Interviewer: What makes this surface hard to bind?

Designer: It asks for two kinds of chemistry at once. Greasy and aromatic side chains sit among positive charges, and nearby strands and loops expose polar backbone. A binder must bury the first, offset the second and hydrogen-bond to the third. The target is ribosome-binding factor A from Negativicutes, a protein that helps mature the small ribosomal subunit. All structures and outcomes here are computed from modelled interfaces, not measured, so whether any design really binds is unknown.

Interviewer: Here are the two chains, each numbered from its first residue.
Target: MSKLRAEKLQALIKQELSNMLLREVKDPRVKFVTITGVEVTNELSYAKIYVSLYGSEKQQEEAWKGLQSCLGYFRTEIAKRIKLRMAPHLSFHKDTSMEYSAHIESILKEIKEKEDHHE
Starting binder: SEEERRKALLLDILVTFFLKGRVWAEEGDVTEETFETLRNIIEKQKAVARAQGLDDEVDEITKKFSQ

Co-folded model of the target and the binder:
Amino acid sequence: MSKLRAEKLQALIKQELSNMLLREVKDPRVKFVTITGVEVTNELSYAKIYVSLYGSEKQQEEAWKGLQSCLGYFRTEIAKRIKLRMAPHLSFHKDTSMEYSAHIESILKEIKEKEDHHE
Amino acid sequence: SEEERRKALLLDILVTFFLKGRVWAEEGDVTEETFETLRNIIEKQKAVARAQGLDDEVDEITKKFSQ
Repeated sequence: MSKLRAEKLQALIKQELSNMLLREVKDPRVKFVTITGVEVTNELSYAKIYVSLYGSEKQQEEAWKGLQSCLGYFRTEIAKRIKLRMAPHLSFHKDTSMEYSAHIESILKEIKEKEDHHE
Repeated sequence: SEEERRKALLLDILVTFFLKGRVWAEEGDVTEETFETLRNIIEKQKAVARAQGLDDEVDEITKKFSQ
């Protein structure tokens, strides 16, 4: 019961925040951000928003700062759009597992190709 | 599985950046620098997905957005 309600809320939050980032937020620092997941407690009081950041290290640092500055705005908009009496508190969390693993594999592949001397 | 979830997420990310490009093309105030960054990200995400064995899926997504 409450688990199904939390899962539905997680999907709605992900959908609305993704749409806001895609179409509505004007801060240029947060253009290269994707939401990879949302985790809500069964009491609906807290939502963890998992994000991946793209671009240079400097662009990623600026995106992280931009996301933090938008937290209040996102919470207010989520409450309005999902019509919640008590909006969950939002926090952003970096999801680096996909980026890091693929990056390491790419580097190892490049090193291996150079060592083969067939090119 | 965790591998299947990772692969699905890689493709979802690629689609998301293609969608951003379409939305930004409709807006008049997005800079050429922003589009260049977007193109670089898309090419990197394609390469990452191909390294995970998703060549066909990458090609299908690319074709879908290349109208």
What holds them together at the outset?

Designer: Two binder helices do most of the work. On helix 1, Phe17 packs against the target's Phe32, Thr34 and Tyr54, Leu9 against Thr36, and Trp24 against Lys31 and Phe32. Lys20 and Val23 lie on Leu22. On helix 2, Thr34, Thr37 and Ile41 cover the target's Phe32. This is the first incumbent, meaning the best design so far.

Interviewer: Take I41L. Ile41, on helix 2, packs on the target's Phe32 and Tyr54. How does the replacement alter the way the binder recognises the target?

Designer: Recognition is predicted to worsen, so the incumbent stays. Leu41 still reaches Phe32 and Tyr54, and the binder's Glu27 gains a salt bridge with Lys31. However, the binder's Phe17 loses its packing on Phe32 and Thr34, which may be the cost of the differently branched side chain.

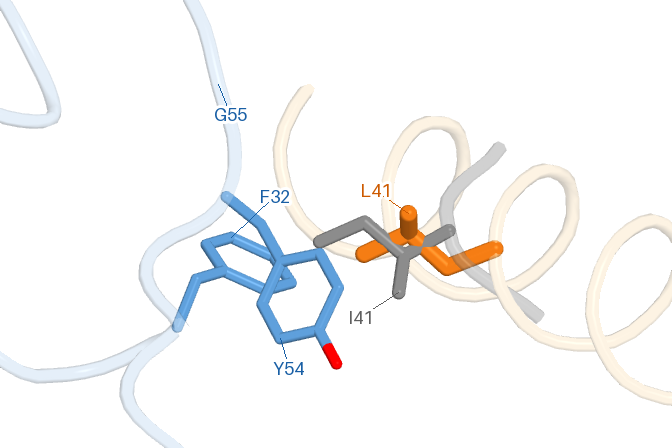
Close-up of I41L, with the old side chain in gray, the new one in orange and the target's Phe32, Tyr54 and Gly55 in blue. Each close-up shows one of several predicted models, with close polar atoms joined by dashes; the text counts only contacts that most of the models share.

Interviewer: The next variant combines F17W, K20L and Q52R. Phe17 packs on Phe32, Thr34 and Tyr54; Lys20 packs on Leu22 and hydrogen-bonds to the backbone of Lys31 and Val33; Gln52, on helix 2, has no steady contact. Which direction does binding move?

Designer: Sharply downward, by prediction, and the incumbent stays. The model gives no trustworthy placement for this variant, so there are no new contacts to read. K20L does remove a charged, polar side chain from exposed backbone, but the three replacements can't be judged separately.

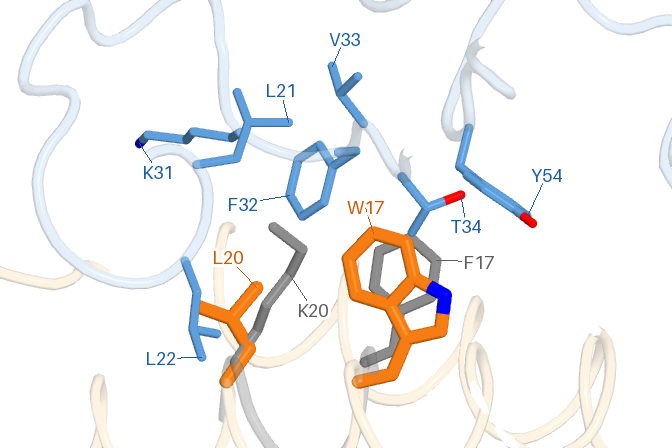
Close-up of F17W and K20L beside the target's Leu21, Leu22, Lys31, Phe32, Val33, Thr34 and Tyr54.

Interviewer: Now D12E. Asp12, on helix 1, only grazes the target's Lys14. What consequence does the replacement have for binding?

Designer: Binding is predicted to become stronger, and D12E joins the incumbent. Glu12 forms a salt bridge with Lys14. The charge is the same, so the likely gain is reach: glutamate is one carbon longer.

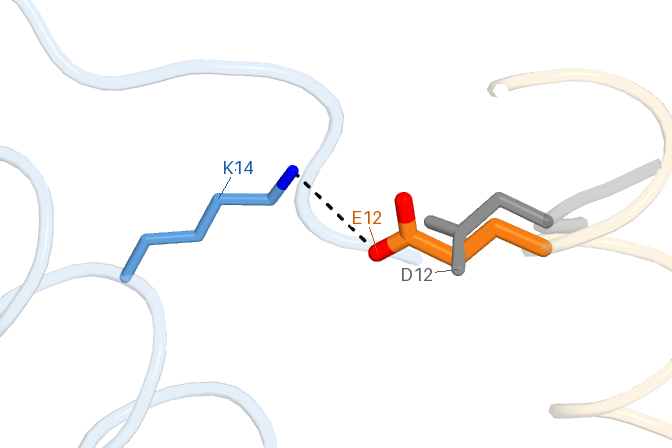
Close-up of D12E beside the target's Lys14.

Interviewer: E43D shortens an acid on helix 2. Glu43 has no steady target contact. Is this variant worth synthesizing if my goal is tighter binding?

Designer: Probably not; predicted binding looks unchanged, and the incumbent stays. Asp43 makes no steady contact either, which fits a position that seems to sit outside the interface.

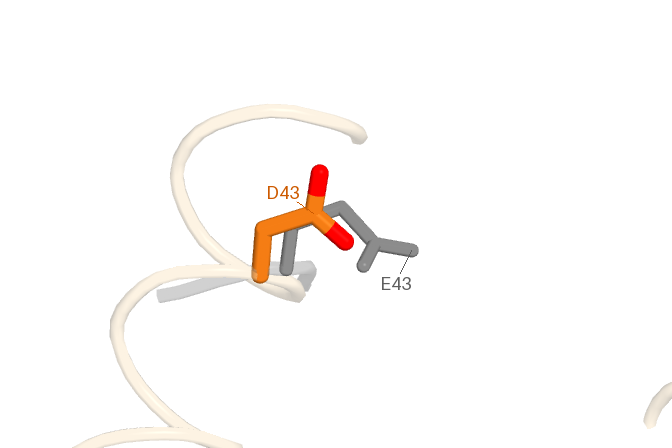
Close-up of E43D, where no target residue is close enough to be drawn.

Interviewer: Then Q52D, also on helix 2, where Gln52 has no steady contact. How does it alter recognition?

Designer: Recognition is predicted to improve, and Q52D is carried forward. The contacts don't really explain it. Asp52 has no steady partner in this model, and the one gain is elsewhere, where the binder's Ile13 now packs on the target's Thr34.

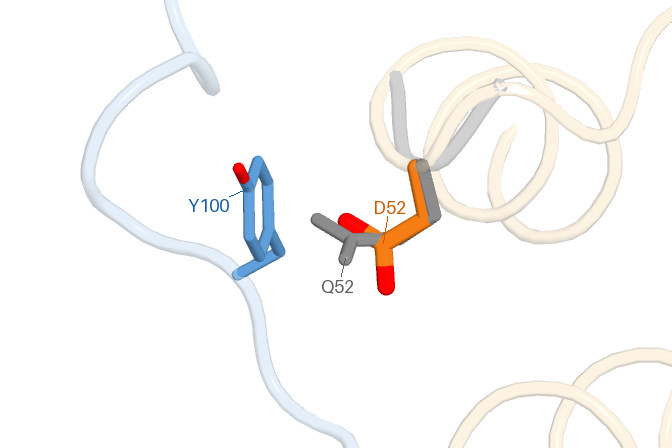
Close-up of Q52D beside the target's Tyr100, with the old binder laid onto the new pose.

Interviewer: The next variant brings V23E, I41L and Q45I together. Val23 packs on Leu22, Ile41 on Phe32 and Tyr54, and Gln45 just grazes Tyr54. Which direction does binding move?

Designer: Far downward, as predicted, so the incumbent stays. Glu23 does gain a salt bridge with the target's Arg23, and Leu41 keeps its packing. But Ile45 finds no steady contact, and the binder's Arg6 loses its hydrogen bond to the backbone of Ser97. One new charge pair evidently doesn't compensate, though the blame can't be divided among the three.

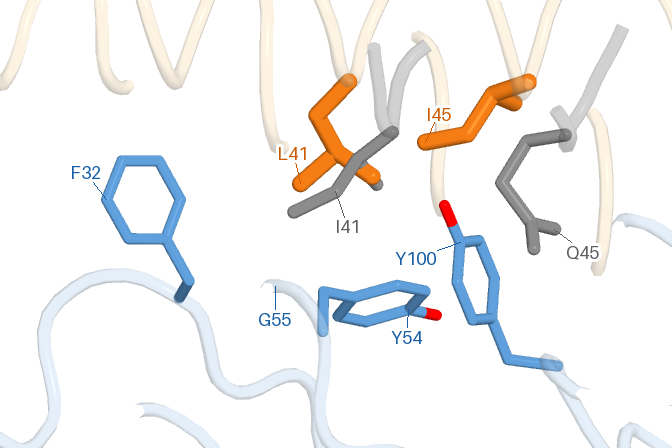
Close-up of I41L and Q45I beside the target's Phe32, Tyr54, Gly55 and Tyr100.

Interviewer: E43D returns, now on the incumbent carrying D12E and Q52D. Glu43 still has no steady contact. What consequence does it have here?

Designer: None; binding is predicted to be unchanged, and the incumbent stays. Asp43 is as idle as Glu43, so the newer background doesn't make this position matter.

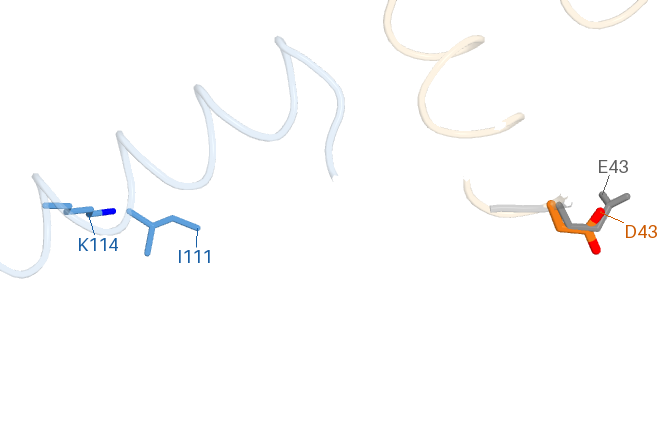
Close-up of E43D beside the target's Ile111 and Lys114.

Interviewer: I13L is next. Ile13, on helix 1, packs on Thr34 and Met98 of the target. Is the variant worth synthesizing for tighter binding?

Designer: No, it probably binds worse, according to the model, and the incumbent stays. Leu13 keeps both partners and adds Thr36, yet the binder's Phe17 loses its packing on Phe32. A side chain of equal size but different shape may disturb its neighbour.

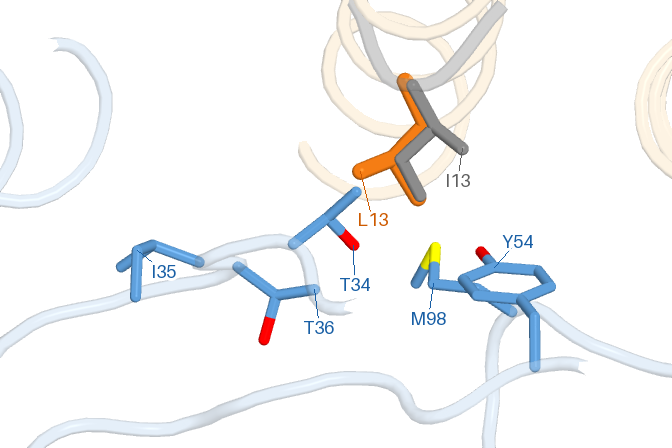
Close-up of I13L beside the target's Thr34, Ile35, Thr36, Tyr54 and Met98.

Interviewer: Next come K20N, L38K and D52E together. Lys20 packs on Leu22 and hydrogen-bonds to the backbone of Lys31, Leu38 lightly touches Phe32, and Asp52 has no steady contact. How does this alter recognition?

Designer: Recognition is predicted to worsen greatly, and the incumbent stays. Again the model offers no reliable placement. Putting a charge at position 38, near the aromatic Phe32, is a plausible problem, but nothing here isolates it.

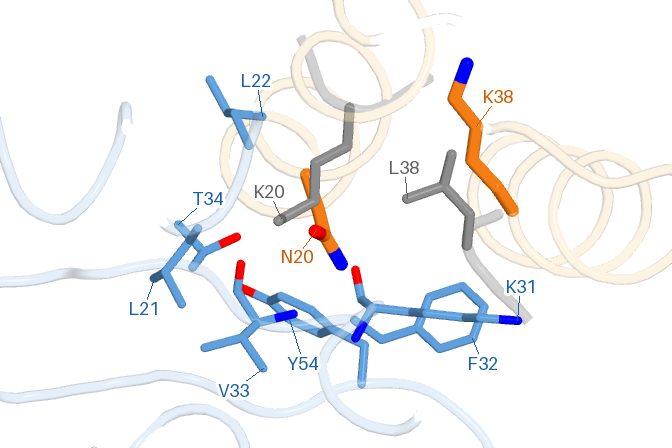
Close-up of K20N and L38K beside the target's Leu21, Leu22, Lys31, Phe32, Val33, Thr34 and Tyr54.

Interviewer: F17L stands alone. Phe17 packs on Phe32, Thr34 and Tyr54. Which direction does binding move?

Designer: Far downward, the model predicts, and the incumbent stays. Leu17 keeps no steady contact with the target. Leucine is greasy too, so the likely loss is the size and flat aromatic face of phenylalanine.

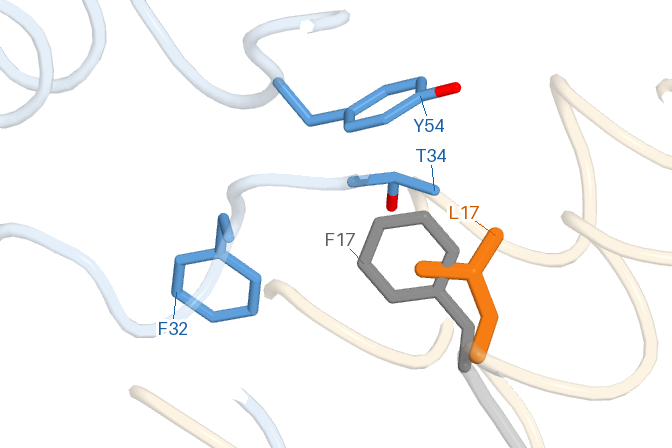
Close-up of F17L beside the target's Phe32, Thr34 and Tyr54.

Interviewer: Another triple: L9D, F17V and V30Q. Leu9 packs on Thr36 and Met98, Phe17 on Phe32, Thr34 and Tyr54, and Val30, in the loop between the helices, skims Lys31. What consequence does it have for binding?

Designer: Binding is predicted to become much weaker, so the incumbent stays. No dependable placement emerges. L9D puts a charge where a greasy side chain met Met98, and F17V shrinks the aromatic anchor. Either could hurt, but their shares are unknown.

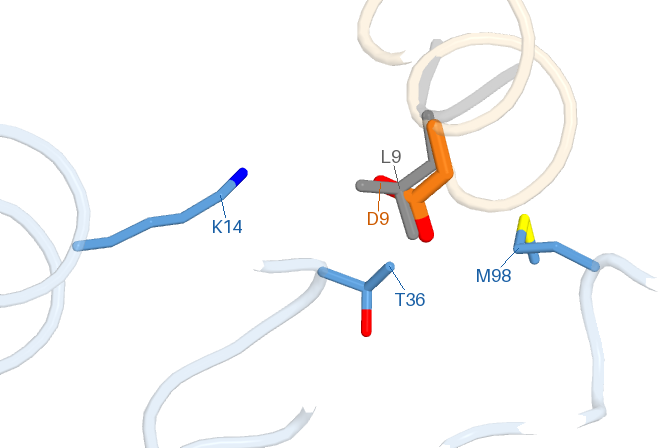
Close-up of L9D beside the target's Lys14, Thr36 and Met98, with the variant laid onto the earlier design's pose.

Interviewer: R6L is a single replacement near the start of helix 1. Arg6 hydrogen-bonds to the backbone of Ser97. Is it worth synthesizing for tighter binding?

Designer: No, it probably binds far worse, on the model's evidence, and the incumbent stays. Leu6 only grazes Ser97, Met98 and Tyr100. The whole pose shifts, and the binder's Thr34 and Val48 lose their packing on Phe32 and Tyr100. Leucine's side chain can't hydrogen-bond, which probably matters beside this exposed backbone.

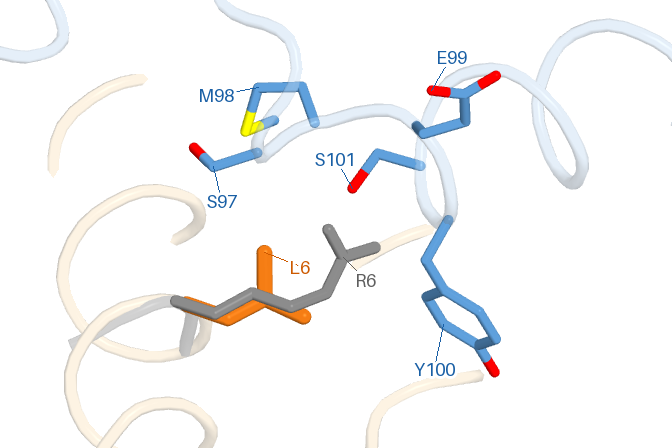
Close-up of R6L beside the target's Ser97, Met98, Glu99, Tyr100 and Ser101.

Interviewer: Now T16V, F17Y and D52M together. Thr16, on helix 1, brushes the target's Thr34; Phe17 packs on Phe32, Thr34 and Tyr54; Asp52 has no steady contact. How does the variant alter recognition?

Designer: Recognition is predicted to worsen greatly, and the incumbent stays. Val16 packs on the target's Thr34, and Tyr17 hydrogen-bonds to the backbone of Phe32. Yet Tyr17 loses Thr34 and Tyr54, the pose shifts, and the binder's Arg6 and Val48 let go of Ser97 and Tyr100. The added hydroxyl may fit poorly in a greasy spot, though three replacements share the result.

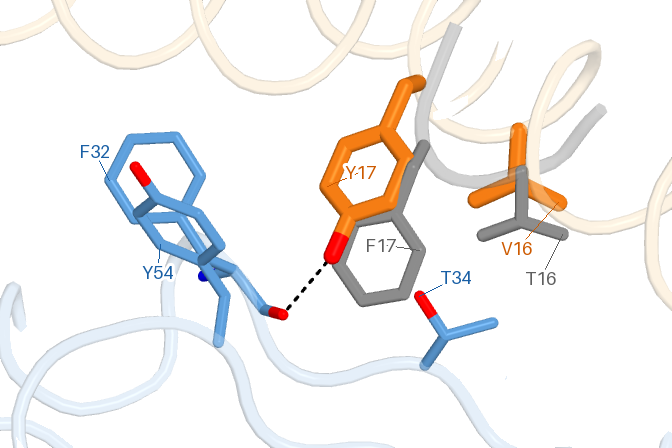
Close-up of T16V and F17Y beside the target's Phe32, Thr34 and Tyr54.

Interviewer: R5M, L10D and L38I come next. Arg5 brushes Thr36, Leu10 packs on Met98, and Leu38 lightly touches Phe32. Which direction does binding move?

Designer: Far downward in the prediction, and the incumbent stays. Ile38 packs on Phe32, but Met5 and Asp10 hold nothing steadily. The pose shifts, costing Arg6 its bond to Ser97, Ile13 its packing on the target's Thr34, and Trp24 its packing on Phe32. A charge in place of Leu10 beside Met98 is a likely contributor, not a proven one.

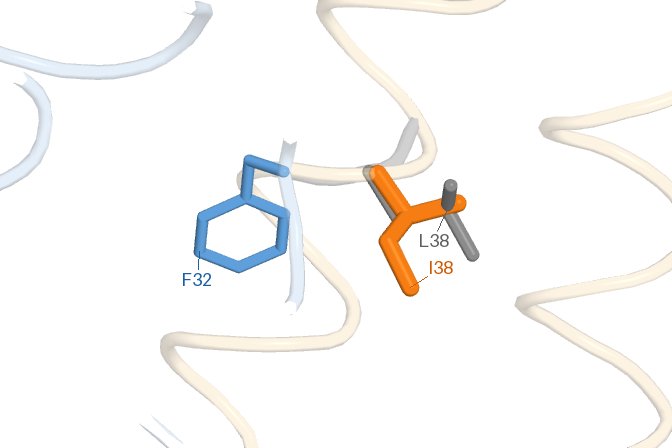
Close-up of L38I beside the target's Phe32, with the old binder laid onto the new pose.

Interviewer: I41P revisits helix 2, where Ile41 packs on Phe32 and Tyr54. What consequence does proline have?

Designer: Binding is predicted to become much weaker, and the incumbent stays. There is no believable placement to inspect. Proline tends to break or kink a helix, so the helix itself probably suffers.

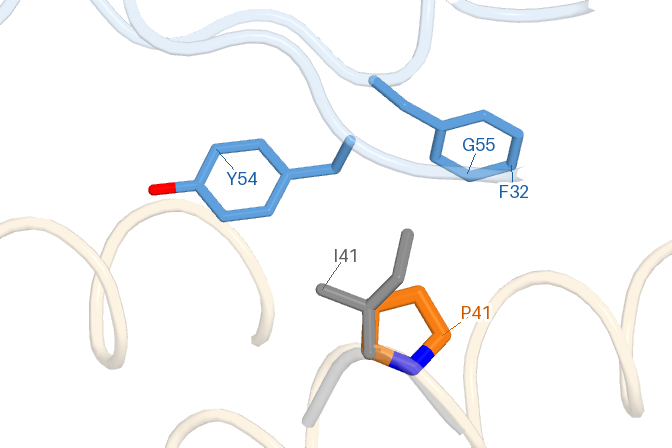
Close-up of I41P beside the target's Phe32, Tyr54 and Gly55, with the variant laid onto the earlier design's pose.

Interviewer: T16H, V30E and Q45R arrive together. Thr16 brushes the target's Thr34, Val30 skims Lys31, and Gln45 grazes Tyr54. Is this variant worth synthesizing for tighter binding?

Designer: Yes, likely worth it, if the prediction holds, and all three replacements join the incumbent. His16 packs on Leu22 and Thr34 and hydrogen-bonds to the backbone of Val33. Glu30 forms a salt bridge with Lys31. Arg45 packs on Tyr54 and hydrogen-bonds to the backbone of Met98 and Glu99. Polar and charged groups now seem to meet suitable partners, but the gain belongs to the set.

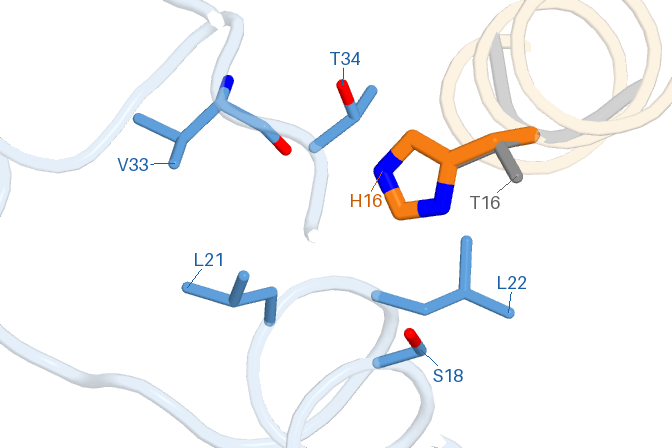
Close-up of T16H beside the target's Ser18, Leu21, Leu22, Val33 and Thr34.

Interviewer: The next variant makes H16T and R45Q, restoring two earlier residues, and adds L10Q. His16 and Arg45 have the contacts you just described, and Leu10 packs on Met98. How does it alter recognition?

Designer: Recognition is predicted to worsen greatly, and the incumbent stays. Thr16 and Gln45 return to glancing contacts, Gln10 only skims Tyr100, and the pose shifts. Arg6 loses its hydrogen bonds to the backbone of Ser97 and Tyr100. This fits a useful role for His16 and Arg45, but L10Q also swaps a greasy side chain for a polar one, so the cause stays shared.

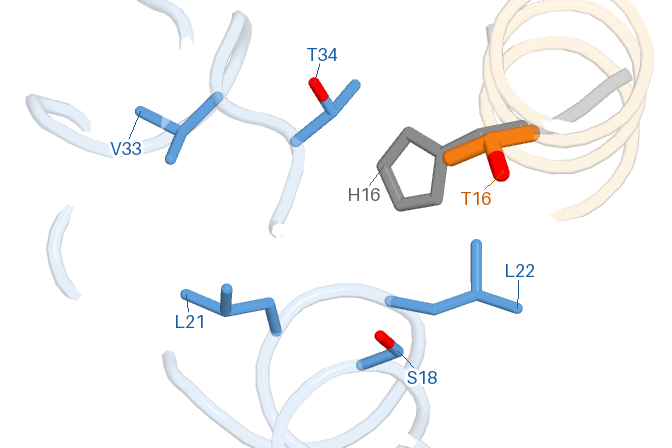
Close-up of H16T beside the target's Ser18, Leu21, Leu22, Val33 and Thr34.

Interviewer: K20N now appears alone. Lys20 packs on Leu22 and hydrogen-bonds to the backbone of Leu21 and Leu22. Which direction does binding move?

Designer: Nowhere; it is predicted to stay flat, and the incumbent stays. Asn20 keeps the packing on Leu22 but loses both hydrogen bonds. The binder's Thr34 also trades its hydrogen bond with Lys31 for packing. In this background, then, the lysine's bonds look dispensable.

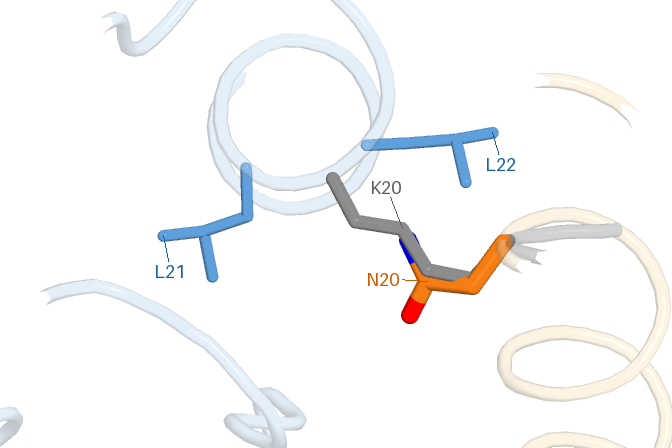
Close-up of K20N beside the target's Leu21 and Leu22.

Interviewer: And V23W? Val23, near the end of helix 1, packs on Leu22 and the target's Arg23. What consequence does it have for binding?

Designer: None; binding is predicted to be unchanged, and the incumbent stays. Trp23 packs on Arg23 but no longer on Leu22, so the larger surface may simply exchange one contact for another.

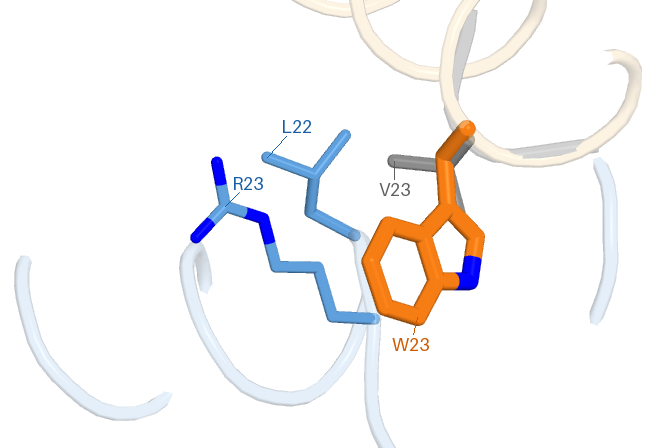
Close-up of V23W beside the target's Leu22 and Arg23.

Interviewer: Which design finishes as the best?

Designer: The one carrying D12E, T16H, V30E, Q45R and Q52D, predicted to bind far better than the starting design. In its final model, Asp52 packs on Ser101 and Ala102 and hydrogen-bonds to the backbone of Ala102, contacts that are absent when Q52D first appears.
Final binder: SEEERRKALLLEILVHFFLKGRVWAEEGDETEETFETLRNIIEKRKAVARADGLDDEVDEITKKFSQ

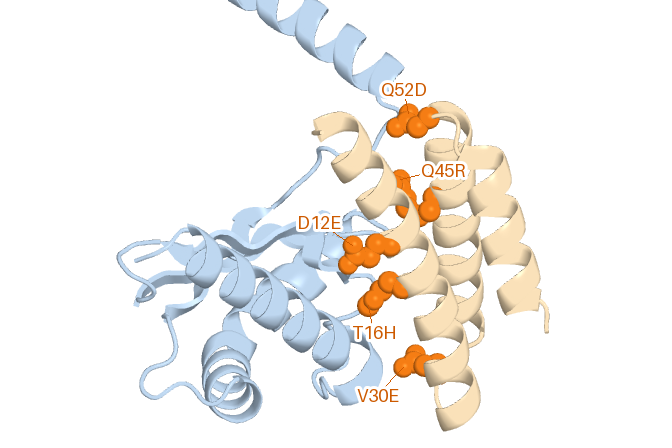
The whole final complex, with the target in pale blue, the binder in pale orange and the side chains that differ from the start as orange spheres.

Interviewer: So what does this target want from a binder?

Designer: The predictions favor a greasy core with polar groups around it. Position 17 needs phenylalanine against Phe32, Thr34 and Tyr54: leucine alone fails badly, and tryptophan, valine and tyrosine all appear in failing combinations. Positions 13 and 41 favor isoleucine, since even leucine costs something at each, and proline at 41 is to be avoided. Leu9 and Leu10 cover Met98, and the variants that make them polar or charged all fare badly, though always in company.

Around that core, the predictions favor side chains matched to their partners. Arg6 should stay, to hydrogen-bond to the loop backbone at Ser97 and Tyr100. An acid suits position 12, where glutamate's reach to Lys14 helps on its own. Glutamate at 30, facing Lys31, histidine at 16 and arginine at 45 look favorable as a group, with their separate shares unresolved. Aspartate at 52 helps alone, for reasons the contacts only partly show.

Some positions are forgiving. Glu43 can become aspartate, and in the final design Lys20 can become asparagine and Val23 tryptophan, with no predicted change. The broader caution is to avoid trading a core contact for an isolated new one: several variants gain a salt bridge, a hydrogen bond or extra packing and are still predicted to bind worse.